# Antibody variants against a nuclear transport factor 2 family protein

Target, a nuclear transport factor 2 family protein from Zunongwangia: MSLRGKKLVEEFYRLFSNEPKEATALLHPEVTLDWYSSTGYRKLNKTNLTDLIKEMNVSYESLRLETYKTIKEDQNVVIYFSYYVKTIENPEEELPFGDFMVIWELKENLLYKGSQISQLPH

Starting antibody Fv, with heavy and light chains each numbered sequentially: VH: QVQLVQSGAEVKKPGASVKVSCKASGYISPSEQMHWVRQAPGQGLEWMGRIYMFPPFKKYAPRLQDRVTMTRDTSTSTVYMELSSLRSEDTAVYYCARDSFGTPAYWGQGTTVTVSS VL: DVVMTQSPLSLPVTLGQPASISCKSSQSYVSKKGYTLLNWFQQRPGQSPRRLIYEVSKRDSGVPDRFSGSGSGTDFTLKISRVEAEDVGVYYCMQRVGAISTFGQGTRLEIK

Predicted complex (target, then binder):
């Protein structure tokens, strides 16, 4: 069953946490993500996103996504969520990683253009 | 491309402390981790610890954990390593390195710390 | 306590010939997600270290293909298929086990 719209984006973030290769398969070859964070702005392409997904999965014991809301209008999906991480050093304690709001434009049933803001907890 | 620029050389007396800085430029991400590694003259590399930019968690090598402190300033993309109660065997070049795929990848130029009476 | 043991500690090599460096870990380790974080570093005279290989066998960007890594469990190897003059330096393995990283003692490669 092929995933579409909201479920496609939610599945991407679920896979982001655990299945790097499967997550990257949901990205359009020409994907871009404009990311505004507490520490600055960066534009990421597919290579950068693929590397980021692997970095997070190699560097942290676990990543847990808590989704608050997902909204779809036409080919655009907005997802609002928090990430929580367990570090390799202290795997018994889950810590907030950040709060995220992302608008994804979908193309050909893939994530195509993203605009992301994030904020560190507190 | 990532650049790591460390603070300059230090000469210290036994019992003092030293604080070395490492500023990252180029790509900056809150998920980055930084390592500290030292190398005594004519000796091999010794891993001292790792610090996360977020969350601000740290792990020190057990041998040094009582004397080393690592901190960071996310607004300037700078990490710090402080070593207290210095001894002559702490004379070394101190390197910072940015983590990539779980281990040190991109290294700073090194900071020479000399401990002598 | 993880101990990483390299052999040989001194490796004189004729230019153009292959070189092989062994690294043995006192502890076998694979992360929960299946990663073996065994790495190889090169330190040329007077320079900062440079990572060559990560995850046992993966070359970093810009590392020549004459460098290769292999191994599993506790036994790992760095090979240089044809040593060049620029390869002179000290080579270190390093493994991350849990939260602790440990370097080997280093192998000095020299052209004889």
């Amino acid at each position: 069953m092929s995933l579409r719209g909201k479920k496609l984006v939610e599945e991407f973030y679920r896979l982001f946490s655990n299945e790097p290769k499967e997550a990257t398969a949901l990205l359009h070859p020409e994907v871009t993500l404009d990311w505004y964070s507490s520490t600055g702005y960066r534009k990421l392409n597919k290579t950068n996103l693929t590397d980021l997904i692997k970095e997070m999965n190699v560097s942290y014991e676990s990543l847990r996504l808590e989704t608050y809301k997902t909204i779809k209008e036409d080919q655009n999906v907005v997802i609002y969520f928090s990430y929580y991480v367990k570090t390799i050093e202290n795997p018994e304690e889950e810590l907030p990683f950040g709060d995220f709001m992302v608008i994804w434009e979908l193309k050909e049933n893939l994530l195509y253009k993203g605009s992301q803001i994030s904020q560190l907890p507190h | 491309q990532v650049q790591l620029v460390q603070s300059g050389a230090e000469v210290k007396k036994p019992g003092a402390s030293v604080k070395v800085s490492c500023k990252a430029s180029g790509y900056i991400s809150p998920s980055e981790q930084m390592h500290w590694v030292r190398q005594a003259p004519g000796q091999g590399l010794e891993w001292m610890g790792r610090i996360y930019m977020f969350p601000p968690f740290k792990k020190y090598a057990p041998r040094l954990q009582d004397r080393v402190t690592m901190t960071r300033d996310t607004s300037t993309s700078t990490v710090y390593m402080e070593l207290s109660s210095l001894r002559s065997e702490d004379t070394a070049v101190y390197y910072c390195a940015r983590d990539s795929f779980g281990t040190p990848a991109y290294w700073g130029q090194g900071t020479t710390v000399t401990v002598s009476s | 306590d993880v101990v990483m043991t390299q052999s040989p500690l001194s490796l004189p090599v004729t230019l153009g010939q292959p070189a092989s460096i062994s690294c043995k870990s006192s502890q076998s380790y694979v992360s929960k997600k299946g990663y073996t974080l065994l790495n190889w570093f090169q330190q040329r005279p007077g320079q900062s270290p440079r990572r060559l290989i990560y995850e046992v066998s993966k070359r970093d960007s810009g590392v020549p293909d004459r460098f290769s890594g292999s191994g599993s469990g506790t036994d790992f190897t760095l090979k240089i298929s044809r040593v060049e003059a620029e390869d002179v330096g000290v080579y270190y393995c390093m493994q991350r086990v849990g939260a602790i990283s440990t370097f080997g003692q280093g192998t000095r490669l020299e052209i004889k």

All structures and binding outcomes here are computed predictions, not measurements.

## The heavy-chain loops

Does mutating heavy aspartate 99 to glutamine, removing a negative charge beside target Glu55, help?

Prediction: Expected binding is about the same, so the starting design remains the baseline. Glutamine hydrogen-bonds to target Glu55 and Ser59, but hydrogen bonds lost elsewhere may cancel the gain.

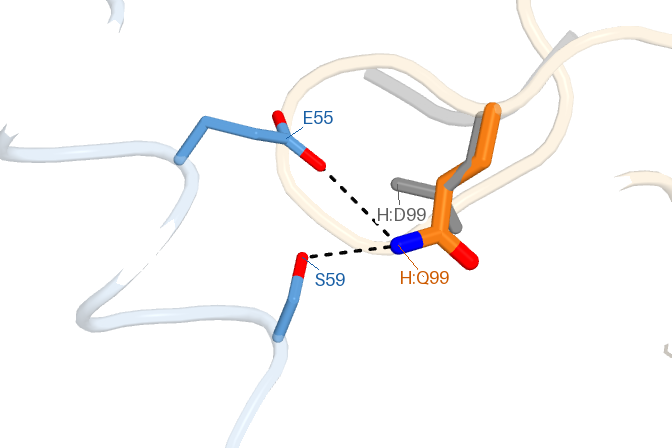
Heavy aspartate 99 (gray) to glutamine (orange), with target Glu55 and Ser59 (blue). Dashes in these pictures mark polar contacts in a single prediction; the text follows the consensus of the predictions, so the two can differ.

What about heavy tyrosine 52 to glutamate, heavy phenylalanine 57 to leucine and light glutamate 55 to tyrosine? Heavy Tyr52 contacts target Ser59, Tyr60, Thr87 and Glu89; heavy Phe57 touches Thr87; light Glu55 pairs with target Lys54.

Prediction: This candidate is expected to be a far weaker binder. It cannot be placed reliably, though repulsion from target Glu89 may contribute.

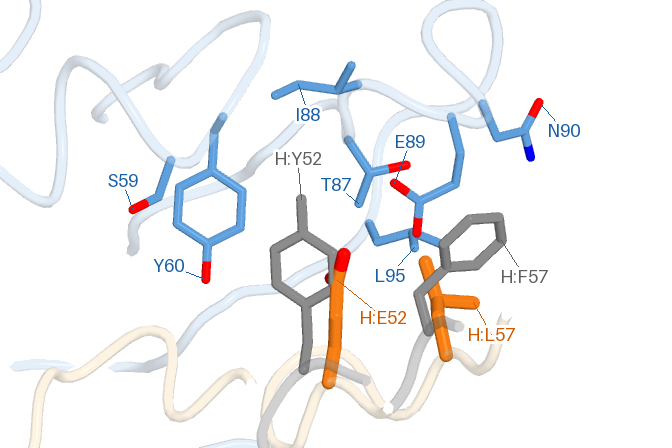
Heavy tyrosine 52 to glutamate and phenylalanine 57 to leucine, with target Thr87 and Glu89.

What if light glutamate 55 to tyrosine instead accompanies heavy proline 55 to tyrosine? The proline rests against target Val85 and Leu95.

Prediction: Predicted binding is weaker. The pose is too uncertain to explain why.

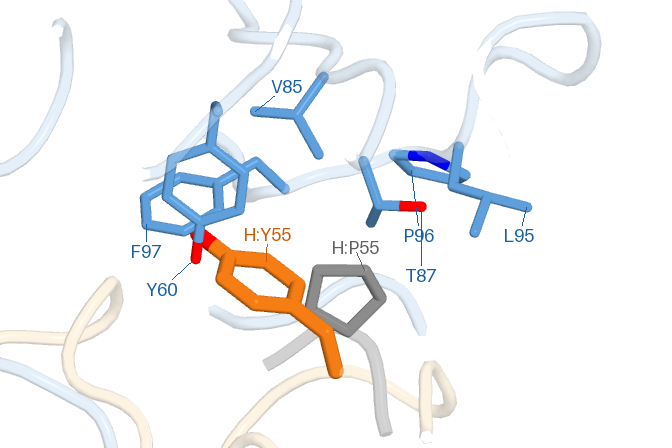
Heavy proline 55 to tyrosine, overlaid on the baseline pose, with target Val85 and Leu95.

How does heavy proline 55 to leucine fare alone against that patch?

Prediction: It is predicted to bind more tightly and becomes the baseline. Leucine meets target Tyr60 and Val85, and its flexible hydrocarbon side chain probably fits this hydrophobic surface better.

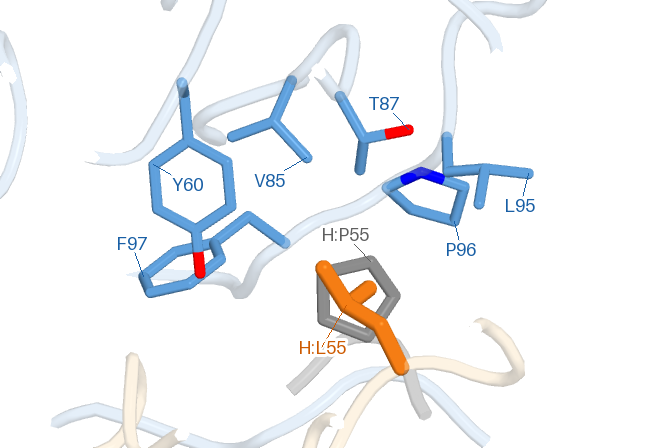
Heavy proline 55 to leucine, with target Tyr60 and Val85.

Heavy Gly102 only grazes target Glu55 and Val58. What does glycine 102 to asparagine do?

Prediction: The mutation is predicted to weaken binding. Asparagine hydrogen-bonds to target Val58's backbone, but heavy Gln33 loses its bond to target Ser59, perhaps because added bulk shifts the loops.

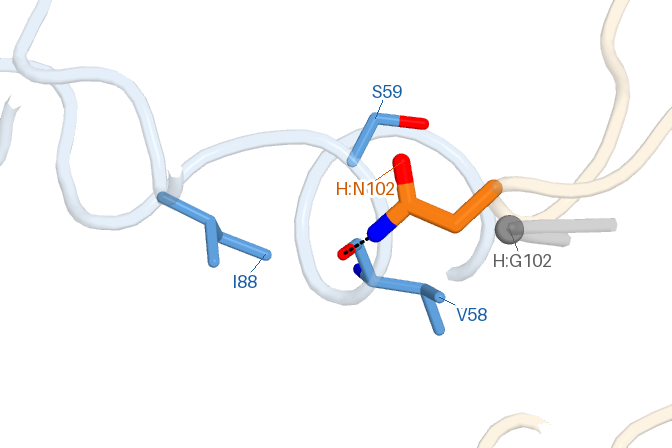
Heavy glycine 102 to asparagine, with target Val58 and Ser59.

What about heavy leucine 55 to tyrosine, where leucine touches target Tyr60 and Val85?

Prediction: The candidate is predicted to bind more weakly. Tyrosine keeps both contacts and reaches target Leu95, Pro96, Phe97 and Pro121, but neighboring heavy residues lose packing. The ring may be too bulky.

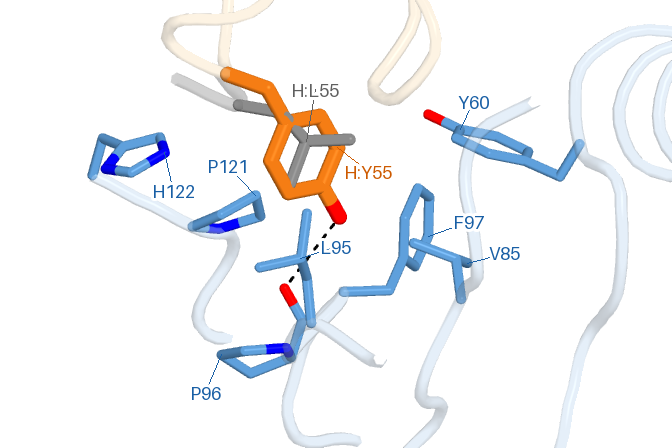
Heavy leucine 55 to tyrosine, with target Tyr60, Val85 and Phe97.

How do heavy arginine 50 to alanine, heavy phenylalanine 101 to aspartate and light glycine 98 to proline combine? The arginine pairs with target Glu89, the phenylalanine covers target Asp51, Lys54 and Glu55, and the glycine brushes target Ile88.

Prediction: Predicted binding hardly changes, and the baseline stays. The salt bridge and ring packing disappear, possibly offset by new hydrogen bonds to target Tyr60, Glu61 and Glu89.

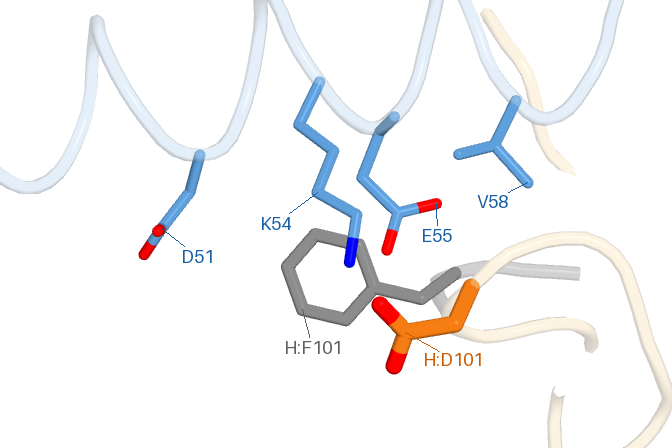
Heavy phenylalanine 101 to aspartate, with target Asp51, Lys54 and Glu55.

What follows from heavy serine 31 to tyrosine with light tyrosine 35 to arginine? Heavy Ser31 touches target Tyr60 and Phe97; light Tyr35 touches target Val58.

Prediction: A weaker binder is expected. Heavy Tyr31 hydrogen-bonds to target Glu55, and light Arg35 to target Asn57. However, light Glu55 loses its salt bridge to target Lys54, which may outweigh both.

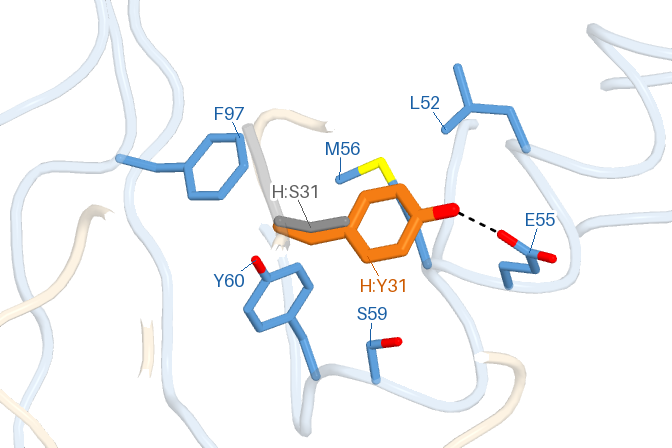
Heavy serine 31 to tyrosine, with target Glu55, Met56 and Tyr60.

## The target's strands

What do heavy proline 30 to glutamine and heavy phenylalanine 57 to histidine do together? The proline contacts target Trp35 and Phe97; the phenylalanine contacts target Thr87, Asn90 and Leu95.

Prediction: Predicted binding is stronger, and both enter the baseline. Glutamine hydrogen-bonds to target Ser118, while histidine keeps the ring's packing and bonds to target Thr87 and Glu93. Either polar addition could be responsible.

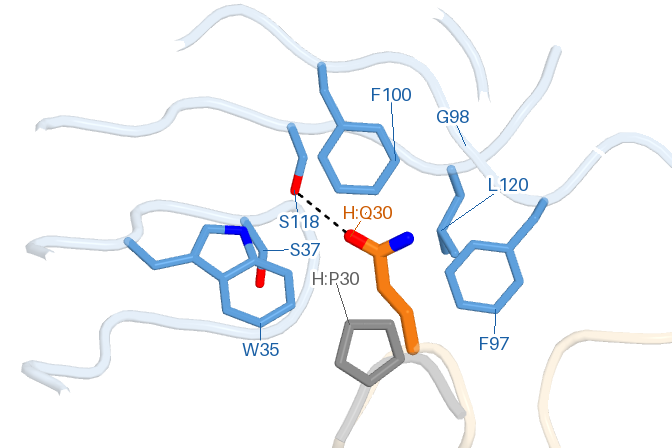
Heavy proline 30 to glutamine, with target Trp35, Phe97 and Ser118.

What about heavy glutamine 30 to proline with heavy serine 100 to leucine? The glutamine contacts target Phe97, Ser118 and Leu120; the serine scarcely reaches target Glu55.

Prediction: Similar binding is expected, leaving the baseline unchanged. Proline returns to target Trp35, and leucine makes little contact. This hints that heavy His57 matters more than heavy Gln30.

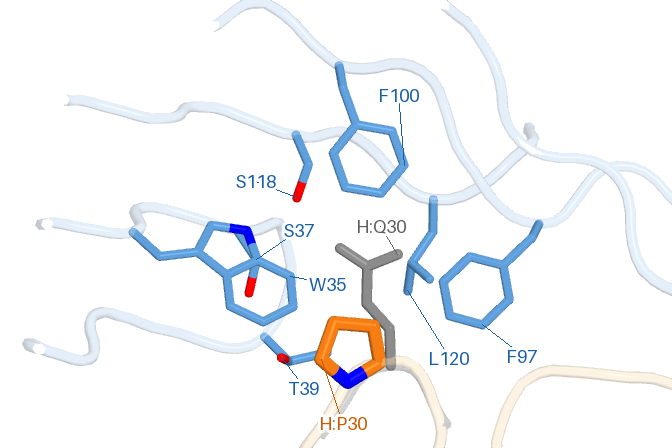
Heavy glutamine 30 to proline, with target Trp35 and Ser118.

## The target's helix and its surroundings

How does heavy phenylalanine 101 to proline fare with light leucine 37 to methionine? The phenylalanine lies across target Asp51, Lys54 and Glu55, its backbone bonding to Glu55; the leucine meets target Val58.

Prediction: The pair is predicted to weaken binding greatly. Proline touches target Val58 instead, which methionine hardly reaches. Lost packing and proline's lack of a backbone hydrogen-bond donor are plausible causes.

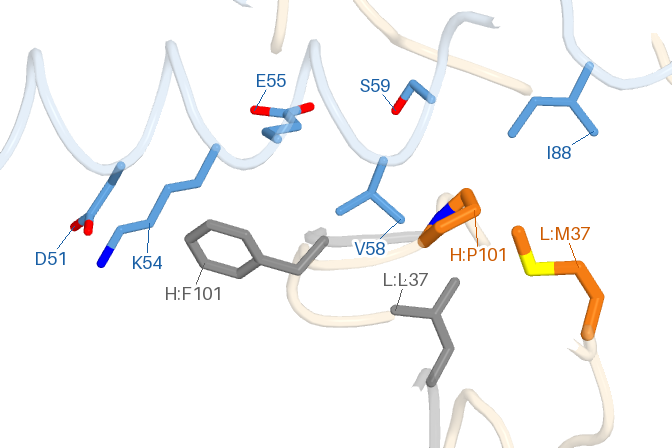
Heavy phenylalanine 101 to proline and light leucine 37 to methionine, with target Glu55 and Val58.

What about heavy glutamine 33 to serine, light tyrosine 35 to arginine and light alanine 99 to valine? The glutamine bonds to target Ser59, the tyrosine covers target Lys54, Asn57 and Val58, and the alanine touches target Glu89.

Prediction: Predicted binding is far weaker. Valine adds target Ile88, but serine makes no lasting contact and arginine retains only target Val58, suggesting a looser hold on the helix.

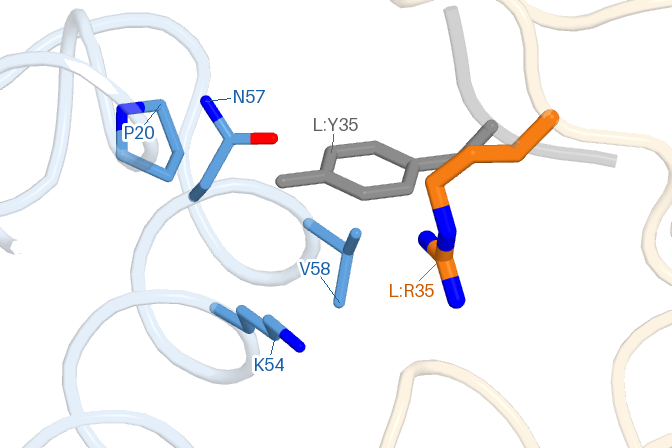
Light tyrosine 35 to arginine, with target Lys54, Asn57 and Val58.

How do the heavy mutations serine 29 to asparagine, serine 100 to threonine and phenylalanine 101 to threonine combine? The serines skim target Thr39 and Glu55, respectively; the phenylalanine covers target Asp51, Lys54 and Glu55.

Prediction: This candidate is predicted to bind more weakly. All three replacements make only marginal contact, so the lost ring packing probably goes uncompensated.

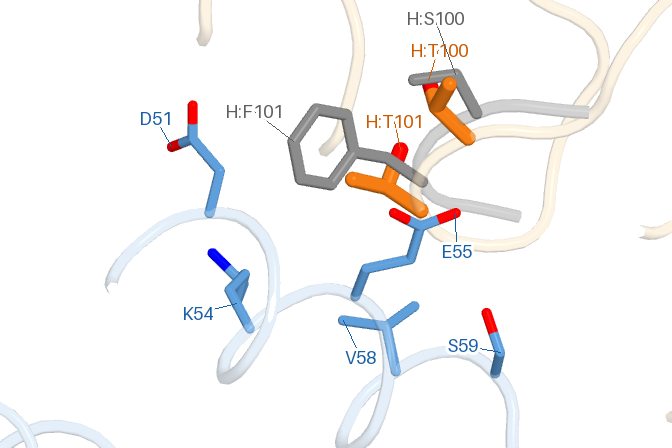
Heavy serine 100 and phenylalanine 101 to threonine, with target Glu55 and Val58.

What if light lysine 32 to serine joins heavy glutamine 30 to proline and heavy serine 100 to leucine? The original residues, respectively, pair with target Glu61, bond to target Ser118 and graze target Glu55.

Prediction: Predicted binding is about level, and the baseline stands. Proline meets target Trp35, and leucine adds little. Light Ser32 hydrogen-bonds to target Glu61, so that salt bridge seems dispensable.

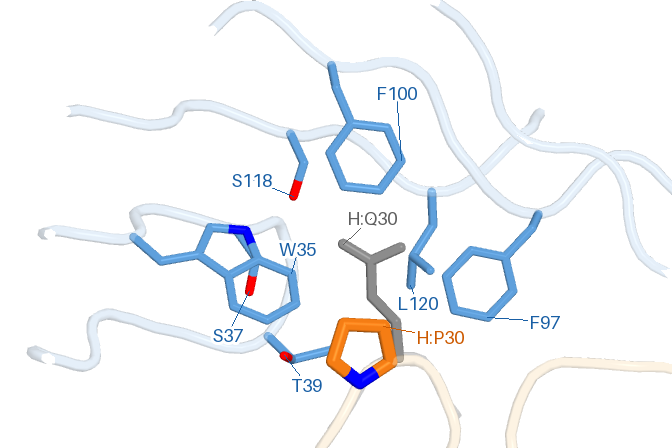
Heavy glutamine 30 to proline, with target Trp35, Phe97 and Ser118.

What follows from heavy tyrosine 27 to alanine, heavy serine 100 to aspartate and light tyrosine 35 to phenylalanine? Heavy Tyr27 touches target Gly40 and Arg42, the serine borders target Glu55, and light Tyr35 covers target Lys54, Asn57 and Val58.

Prediction: The candidate is expected to be a weaker binder. Phenylalanine preserves the packing, so likelier causes are alanine's lost contacts or aspartate repelling target Glu55.

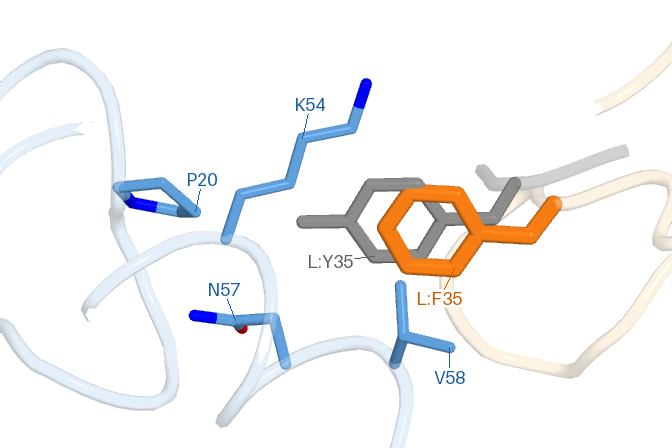
Light tyrosine 35 to phenylalanine, with target Lys54, Asn57 and Val58.

What about heavy glutamine 30 to aspartate, heavy serine 100 to arginine and light lysine 33 to asparagine? The glutamine bonds to target Ser118, the serine brushes target Glu55, and the lysine bonds to target Asn57 and nearby backbone.

Prediction: Together they are predicted to strengthen binding, making this the baseline. Aspartate hydrogen-bonds to target Ser37 and Thr39, arginine forms a salt bridge with target Glu55, and asparagine contacts target Pro20 and Asn57. Charge pairing plausibly helps, though no mutation is isolated.

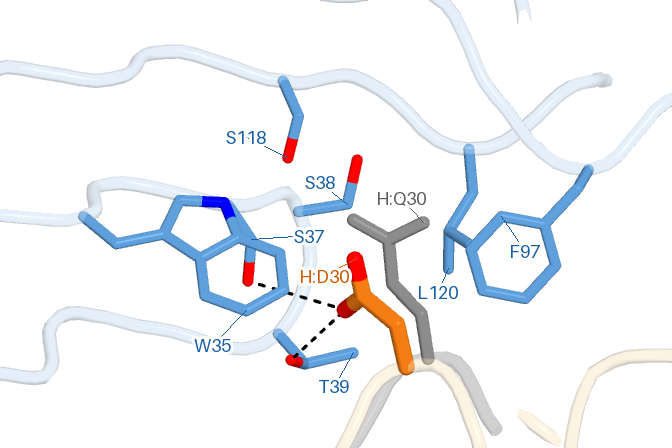
Heavy glutamine 30 to aspartate, with target Ser37 and Thr39.

How does heavy phenylalanine 101 to aspartate fare with light leucine 37 to glutamine? The phenylalanine still covers target Asp51, Lys54 and Glu55; the leucine touches target Val58.

Prediction: A much weaker binder is expected. Both replacements make only glancing contact, and light Arg96 loses a hydrogen bond to target Val58's backbone. Since an earlier combination tolerates this aspartate, its cost may depend on context, or the glutamine may be responsible.

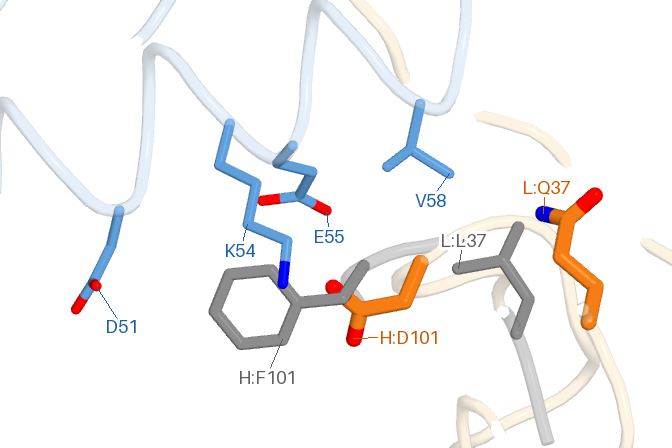
Heavy phenylalanine 101 to aspartate and light leucine 37 to glutamine, with target Glu55 and Val58.

## The whole interface

The best candidate carries heavy Asp30, Leu55, His57 and Arg100 with light Asn33, and is predicted to bind far more tightly than the start.

Its sequence: VH: QVQLVQSGAEVKKPGASVKVSCKASGYISDSEQMHWVRQAPGQGLEWMGRIYMFLPHKKYAPRLQDRVTMTRDTSTSTVYMELSSLRSEDTAVYYCARDRFGTPAYWGQGTTVTVSS VL: DVVMTQSPLSLPVTLGQPASISCKSSQSYVSKNGYTLLNWFQQRPGQSPRRLIYEVSKRDSGVPDRFSGSGSGTDFTLKISRVEAEDVGVYYCMQRVGAISTFGQGTRLEIK

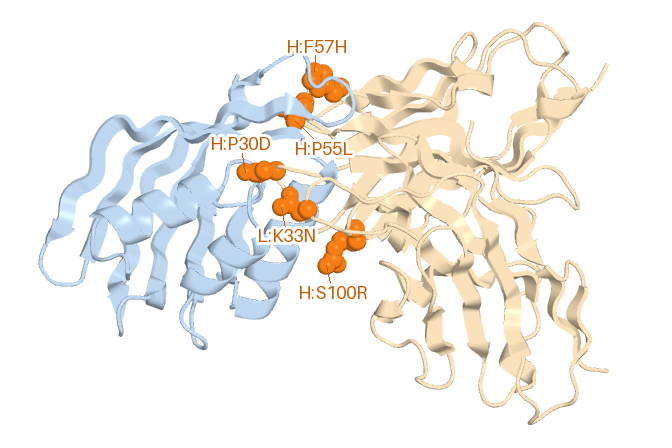
The final complex, with the target pale blue, the antibody pale orange and mutated side chains as orange spheres.

Against the target's strands, the predictions favor a medium-sized hydrophobic side chain at heavy 55, the only gain from a lone mutation. In combinations, they favor a hydrogen-bonding ring at heavy 57, short polar side chains at heavy 30 and light 33, and a positive charge at heavy 100 facing target Glu55.

They also favor keeping the helix covered by aromatic rings at heavy 101 and light 35 and leucine at light 37, with heavy Gln33 and Tyr52 bonding to target Ser59, though this evidence comes from combined mutations. They disfavor tyrosine at heavy 55, asparagine at heavy 102 and, less certainly, acidic residues at heavy 52 or 100. Extra contacts seem to offer little when they disturb existing ones.